# Fitting an antibody to the helices, strand and acidic tail of KhpA

This site poses a mixed chemical problem. A binder has to cover exposed hydrophobic side chains, follow a glycine-rich turn that offers much of its backbone, and accommodate both basic residues and an acidic tail. The target is the RNA-binding protein KhpA from an Armatimonadota bacterium, and the binder is an antibody Fv. All complexes here are modeled, so every contact and binding outcome is a prediction rather than a measurement.

Target sequence: MGYGEFVEYCVKGLVANPEAVDIEVIEEGDAYVVRIKTDPEDVGKVIGKNGRLITAIRSIVSAAAEKKGEKAFVKVLTDSDE

Starting Fv: VH: QVQLQQSGGGSVKPGGSLKLSCSASGFTSRSFFMSWVRQTPEKRLEWVASMINGGVESYPDTVKGRFTISRDTVKNIVYLQMSSLRSEDTAMYYCVRKYKGPHYWGQGTTVTVSS VL: DVLLTQTPLSLPVSLGEQASISCRSSQSLLQLGGEDNLEWYLQKPGQSPKLLIYKVSNRFSGVPDRFSGSGSGTDFTLKISRVEAEDLGIYYCFQGDDIPLTFGGGTKLEIK

Backbone model:
């Protein structure tokens, strides 16, 4: 399954600086976490008004994971998470 | 070290307008997630606006179209423009910013909407 | 939207007693990014809310160690091991890492 590939495709289509997009998929416990790193000025473009864009991405990833008997979460990384 | 200093506020009649200000100092993070939260006279806390990097704004339906969050990046000031004010908008208004884990709050500014 | 429900609404205690406040979320906070990012605040009379605990269990700078937070997913607890007079006020739980930002309804800690 291409969680990272799907999220990368979506995110690169949303941001002003696609060359700064870095997607990493890690395993934590029984789940995958798709970590999104972008140019800081593009964070809002991934999240969207009222969180609508990131919620849509999370919903699709979660549905795809459930169909495979897996758990997958999506996180937008910021320097606020340090 | 980090500080959010608020100003503005006051009393207005229904239908009036006010602009609140929140001046930020000491924040070095390139990420920006600033919100306005209000506390009603009943002590209920409610979110009313957010701005994230890139100027993306979010609002609950209760204030959408009446409140606008904006930013002066040179002065490091975030504003809340409130229009078409109603009595239910009477509250203490706080600016809130996530910074390296926790959220930091301004001191609060009172807004009273009454005839 | 993540609904946070606090119990009890009012908690009368004697000084020196332990107090326990519950916050339950309508959906797992892990779904917001694989982490439990729940905060606890105390609002003393006449003051703004002040941060006590962030990321469930981390005490903010200057917060006494009699305050502790625990929980995960949907169920979270704030405990005060020995209530002092300066602990009186309204306690709120909060999640603010995702929009909309949501708060618990508050728990008033007061002396019997």

Binder residues carry H: for the heavy chain or L: for the light chain, and target residues have no prefix. Numbering is sequential along each chain. Each variant is built on and compared with the working design, the best so far.

## The heavy chain at the turn and tail

H:S58K/L:L30V is predicted to bind far more weakly. In the starting design, H:S58 rests against N50 and hydrogen-bonds to its backbone, while L:L30 lies against F73. The variant has no reliable modeled placement. Lysine may crowd the turn, or valine may fall short of the ring, but the effects cannot be separated.

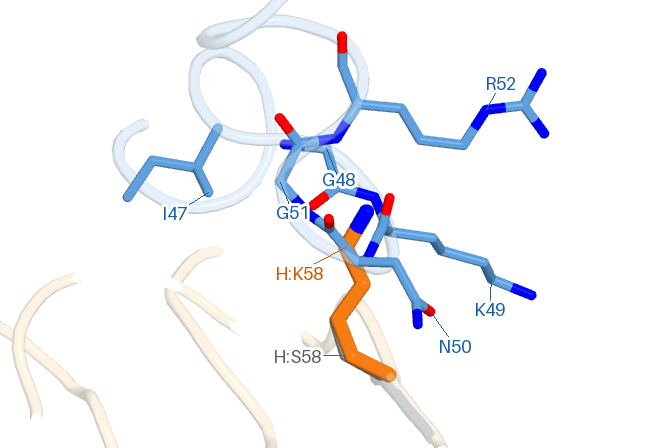
H:S58K is overlaid on the earlier pose near K49, N50 and G51, with the old side chain gray, the new one orange and target residues blue. In every panel, a dashed line is a polar contact in that particular model; the discussion ignores those that don't recur across predictions.

H:K100L is predicted to destabilize the complex greatly. This CDR-H3 lysine only grazes D79, S80 and E82, and the leucine's position is uncertain. A positive charge may help near this acidic tail even without a salt bridge.

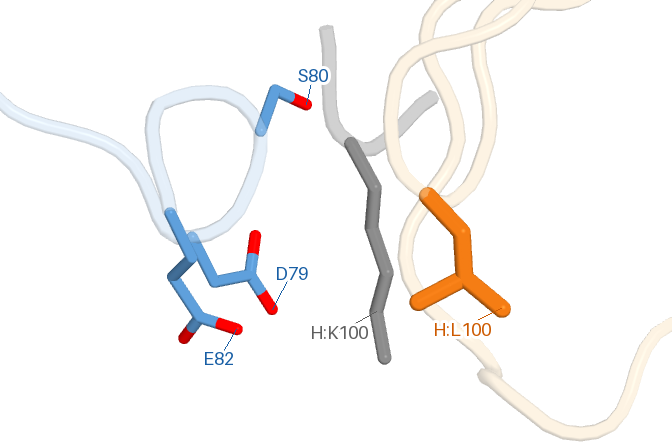
H:K100L is superimposed on the earlier pose beside D79, S80 and E82.

With H:K100Y, predicted binding is weaker. Again there is no dependable geometry to inspect. Tyrosine costs less than leucine, but both remove the charge, which fits the electrostatic reading.

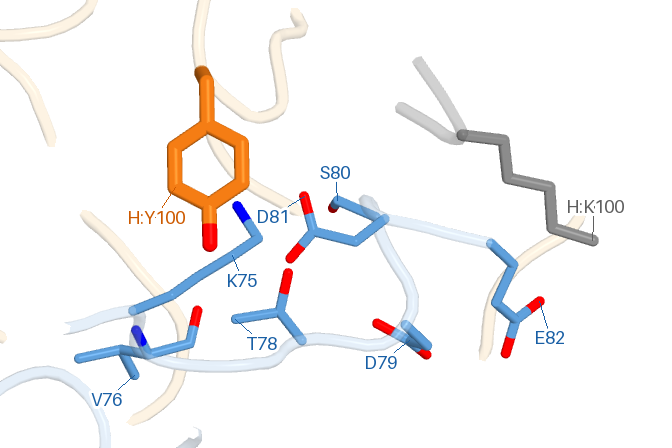
H:K100Y is laid onto the earlier pose near K75, V76 and T78 through E82.

The pair H:R30K/H:K98N is predicted to bind much more weakly. Beforehand, H:R30 contacts P40 and hydrogen-bonds through its backbone to D79, while H:K98 forms a salt bridge with D81. Asparagine cannot keep that ion pair, but the variant's placement is unresolved, and neither swap can be blamed alone.

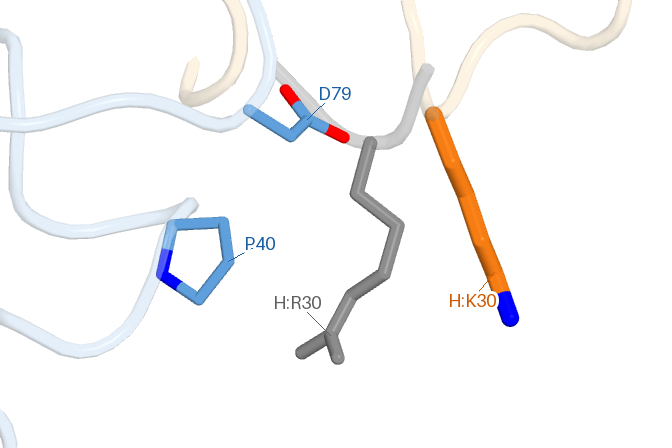
H:R30K is overlaid on the earlier pose with P40 and D79.

## CDR-L3 and CDR-H2 around the helices

L:D98L is predicted to stabilize the complex greatly and becomes the working design. The aspartate forms a salt bridge with R58, whereas leucine hardly reaches that residue, so the contacts do not explain the gain. Possibly the ion pair, in this setting, does not repay the cost of stripping water from the carboxylate.

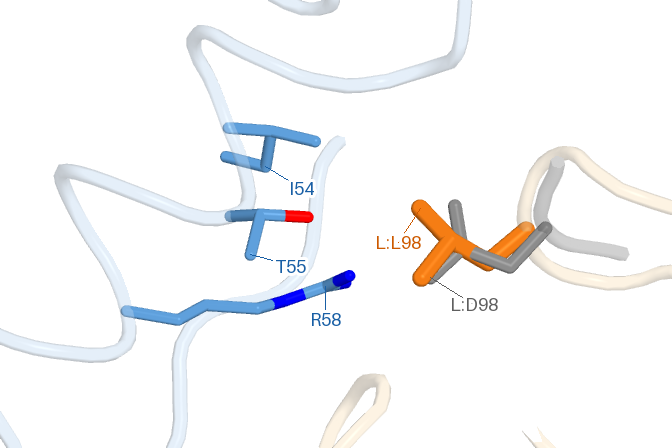
L:D98L is shown with I54, T55 and R58.

For H:S58A, the prediction is much weaker binding. Alanine still touches N50 but lacks the hydroxyl that bonds to its backbone. H:V56 also loses contact with G48 and K49, suggesting a looser hold on the turn that a gained bond from H:S29 to D79 does not offset.

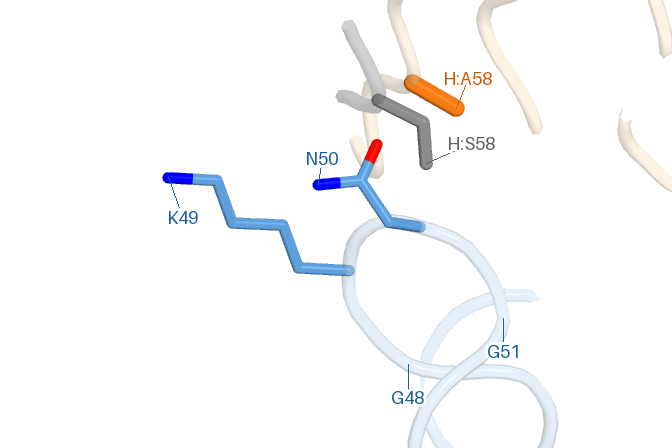
H:S58A appears beside the turn from G48 to G51.

L:D97Y is predicted to destabilize the complex severely. The swap removes a negative charge near D81, and tyrosine adds contacts with V76 and T78 plus a hydrogen bond to the V76 backbone. These apparently favorable changes leave the result unexplained: extra contacts do not guarantee a better design.

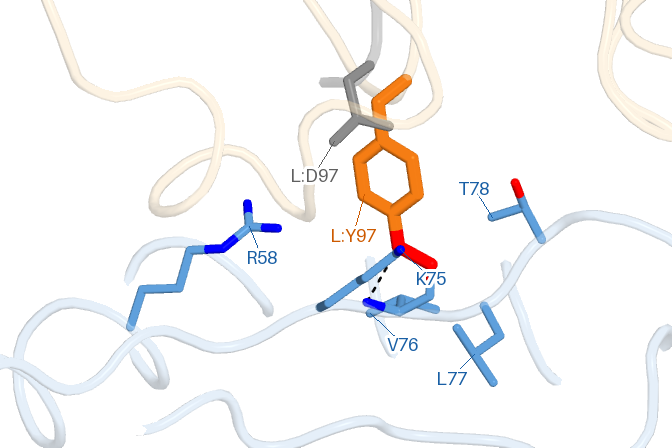
L:D97Y is shown with R58 and K75 through T78.

Much weaker binding is also predicted for H:S58H. Serine's hydroxyl is gone, and the model cannot settle on a placement. As with lysine, a bulky side chain may be hard to fit against N50.

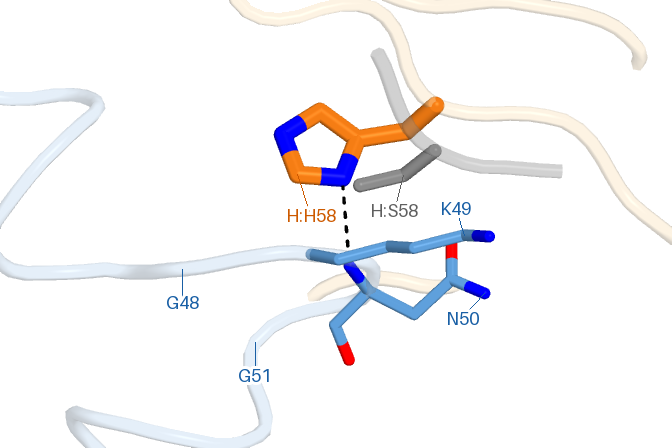
H:S58H is drawn next to G48, K49, N50 and G51.

H:S29T/H:I52L is predicted to bind far more weakly. In the working design, H:S29 only brushes D79 and S80, while H:I52 nestles against V43, G44 and I47. The new contacts are uncertain. Leucine's different branching could spoil the fit to the helix, although threonine may contribute too.

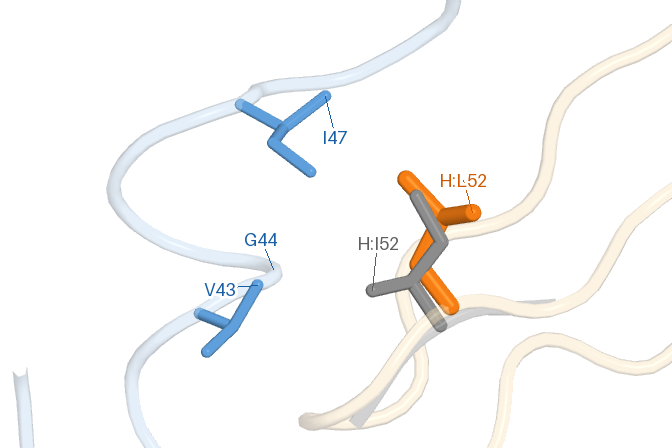
H:I52L is shown with V43, G44 and I47.

L:P100L is predicted to bind more tightly and joins L:D98L in the working design. Neither proline nor leucine makes a lasting target contact here. However, L:L98 now reaches I47 and L:I99 reaches G51, while H:S31 loses contact with T78. The benefit is probably indirect, with proline's replacement letting CDR-L3 settle differently.

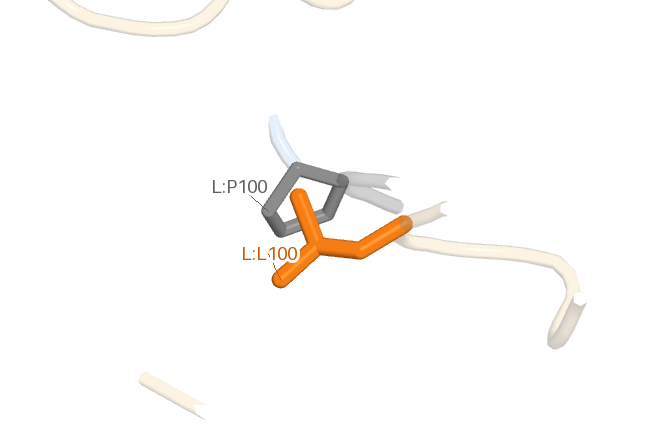
L:P100L is shown with no target residue close enough to draw.

## Polar contacts across the heavy chain

H:Y59N leaves predicted binding about the same and is not kept. Both residues hydrogen-bond to N50 through their own backbone, which plausibly makes the side chain less important.

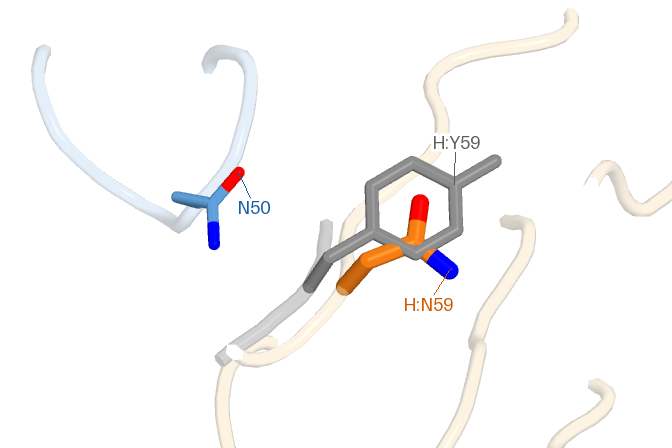
H:Y59N is drawn beside N50.

H:N53I is predicted to destabilize the complex. Asparagine touches P40, hydrogen-bonds to its backbone and shares a main-chain bond with G44. Isoleucine lies against P40 and E41 but makes neither bond, suggesting that nonpolar contact is a poor substitute at this end of the helix.

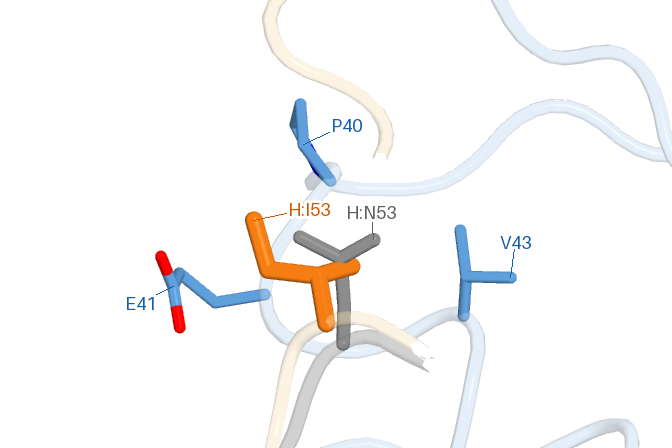
H:N53I appears with P40, E41 and V43.

On its own, H:K98N makes little difference to predicted stability and is not carried forward. The D81 salt bridge disappears, contact with S80 fades, H:G101 loses its backbone bond to S80, and L:E35 ends up near the like-charged D81. The contacts do not explain this tolerance. It casts suspicion on H:R30K in the earlier pair, though the background has since changed.

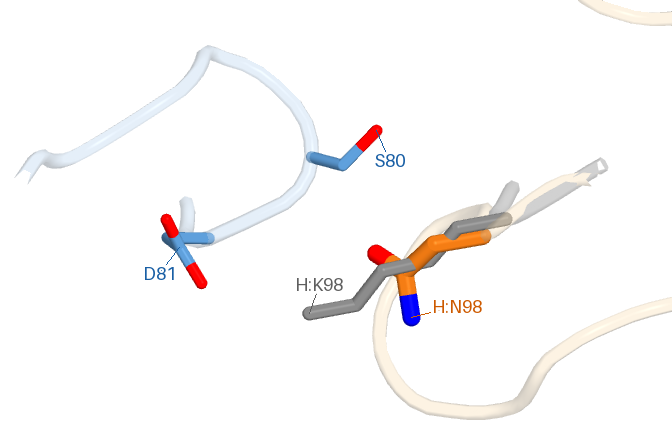
H:K98N is shown next to S80 and D81.

Predicted binding is also essentially unchanged by H:S31N, so the working design stays. Serine's hydrogen bonds with D79 give way to contact with T78, while H:S29 picks up a bond to D79. The H:K98 salt bridge and the backbone bonds from H:K100 and H:G101 to S80 are lost, and L:D36 approaches the like-charged D81. The tail may have several comparably favorable arrangements.

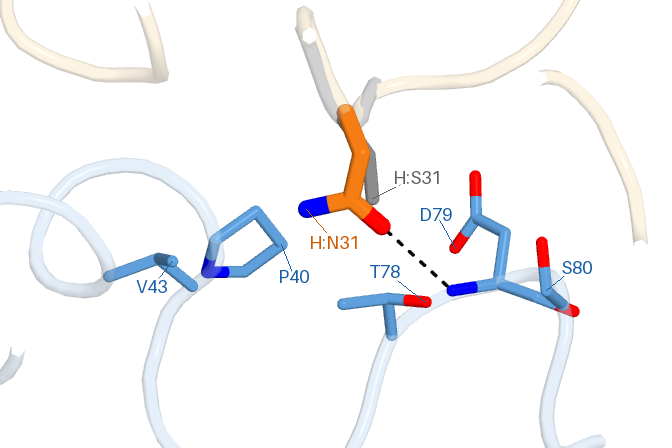
H:S31N is drawn with P40, V43 and T78 through S80.

## The N50 turn, R58 and F73

H:S58A/L:L98D is predicted to stabilize the complex and becomes the working design. Alanine keeps contact with N50 but gives up serine's hydrogen bond, while neighboring H:E57 gains a main-chain bond to N50. The restored L:D98 pairs with R58 and touches I47, though it lacks leucine's contact with V76. H:V56 loses K49, and L:I99 loses G51.

Earlier comparisons went strongly against both H:A58 and L:D98, but those designs still had L:P100. Leucine there may change what the interface prefers, or the two swaps may depend on each other. Neither can take the credit alone.

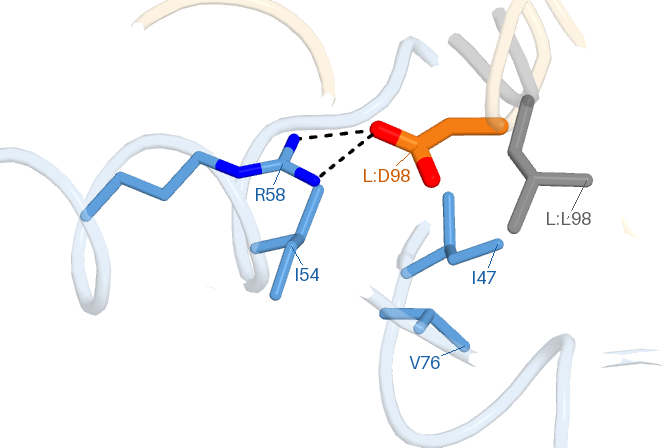
L:L98D is shown among I47, I54, R58 and V76.

L:Q31E is predicted to bind more weakly. Both side chains lie against F73, and H:N53 even regains its bond to the P40 backbone, so the contacts offer no clear cause. Holding a charged carboxylate against a nonpolar ring may carry a desolvation cost.

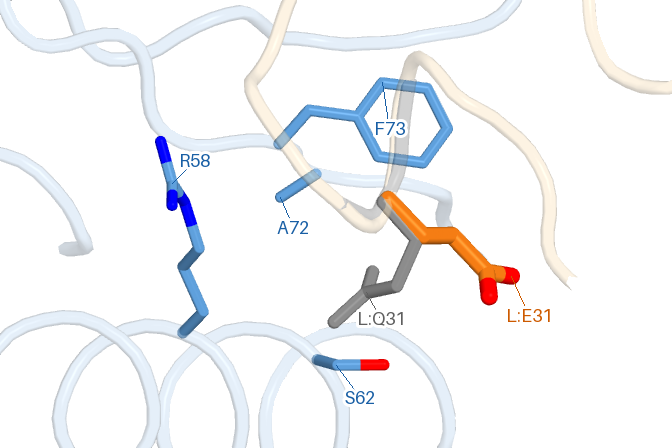
L:Q31E appears with R58, S62, A72 and F73.

## The whole interface

The best design overall is H:S58A/L:P100L, with L:D98 back at its starting identity. It is predicted to bind far more tightly than the starting Fv, and its interface is modeled with confidence.

Final Fv: VH: QVQLQQSGGGSVKPGGSLKLSCSASGFTSRSFFMSWVRQTPEKRLEWVASMINGGVEAYPDTVKGRFTISRDTVKNIVYLQMSSLRSEDTAMYYCVRKYKGPHYWGQGTTVTVSS VL: DVLLTQTPLSLPVSLGEQASISCRSSQSLLQLGGEDNLEWYLQKPGQSPKLLIYKVSNRFSGVPDRFSGSGSGTDFTLKISRVEAEDLGIYYCFQGDDILLTFGGGTKLEIK

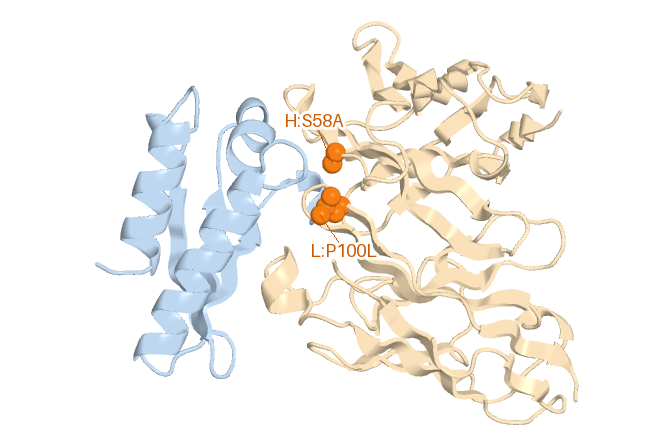
The final complex shows the target in pale blue and the binder in pale orange, with side chains that differ from the start as orange spheres.

The predictions favor hydrophobic cover over G44, I47 and G48, supplied by H:I52, H:V56 and L:I99, with polar H:N53 beside P40 and uncharged L:L30 and L:Q31 against F73. In CDR-L3, they prefer leucine to proline at L:100, even without direct contact. At the N50 turn, they favor backbone hydrogen bonds and a small residue at H:58, although alanine succeeds only alongside L:L100 and the R58 partner L:D98.

Near the acidic tail, the predictions support keeping H:K100 and, less certainly, H:R30. Asparagine is tolerated at H:31 and H:98, as it is at H:59 by the turn. The swaps to avoid are bulky residues at H:58, leucine or tyrosine at H:100, isoleucine at H:53, tyrosine at L:97 and glutamate at L:31.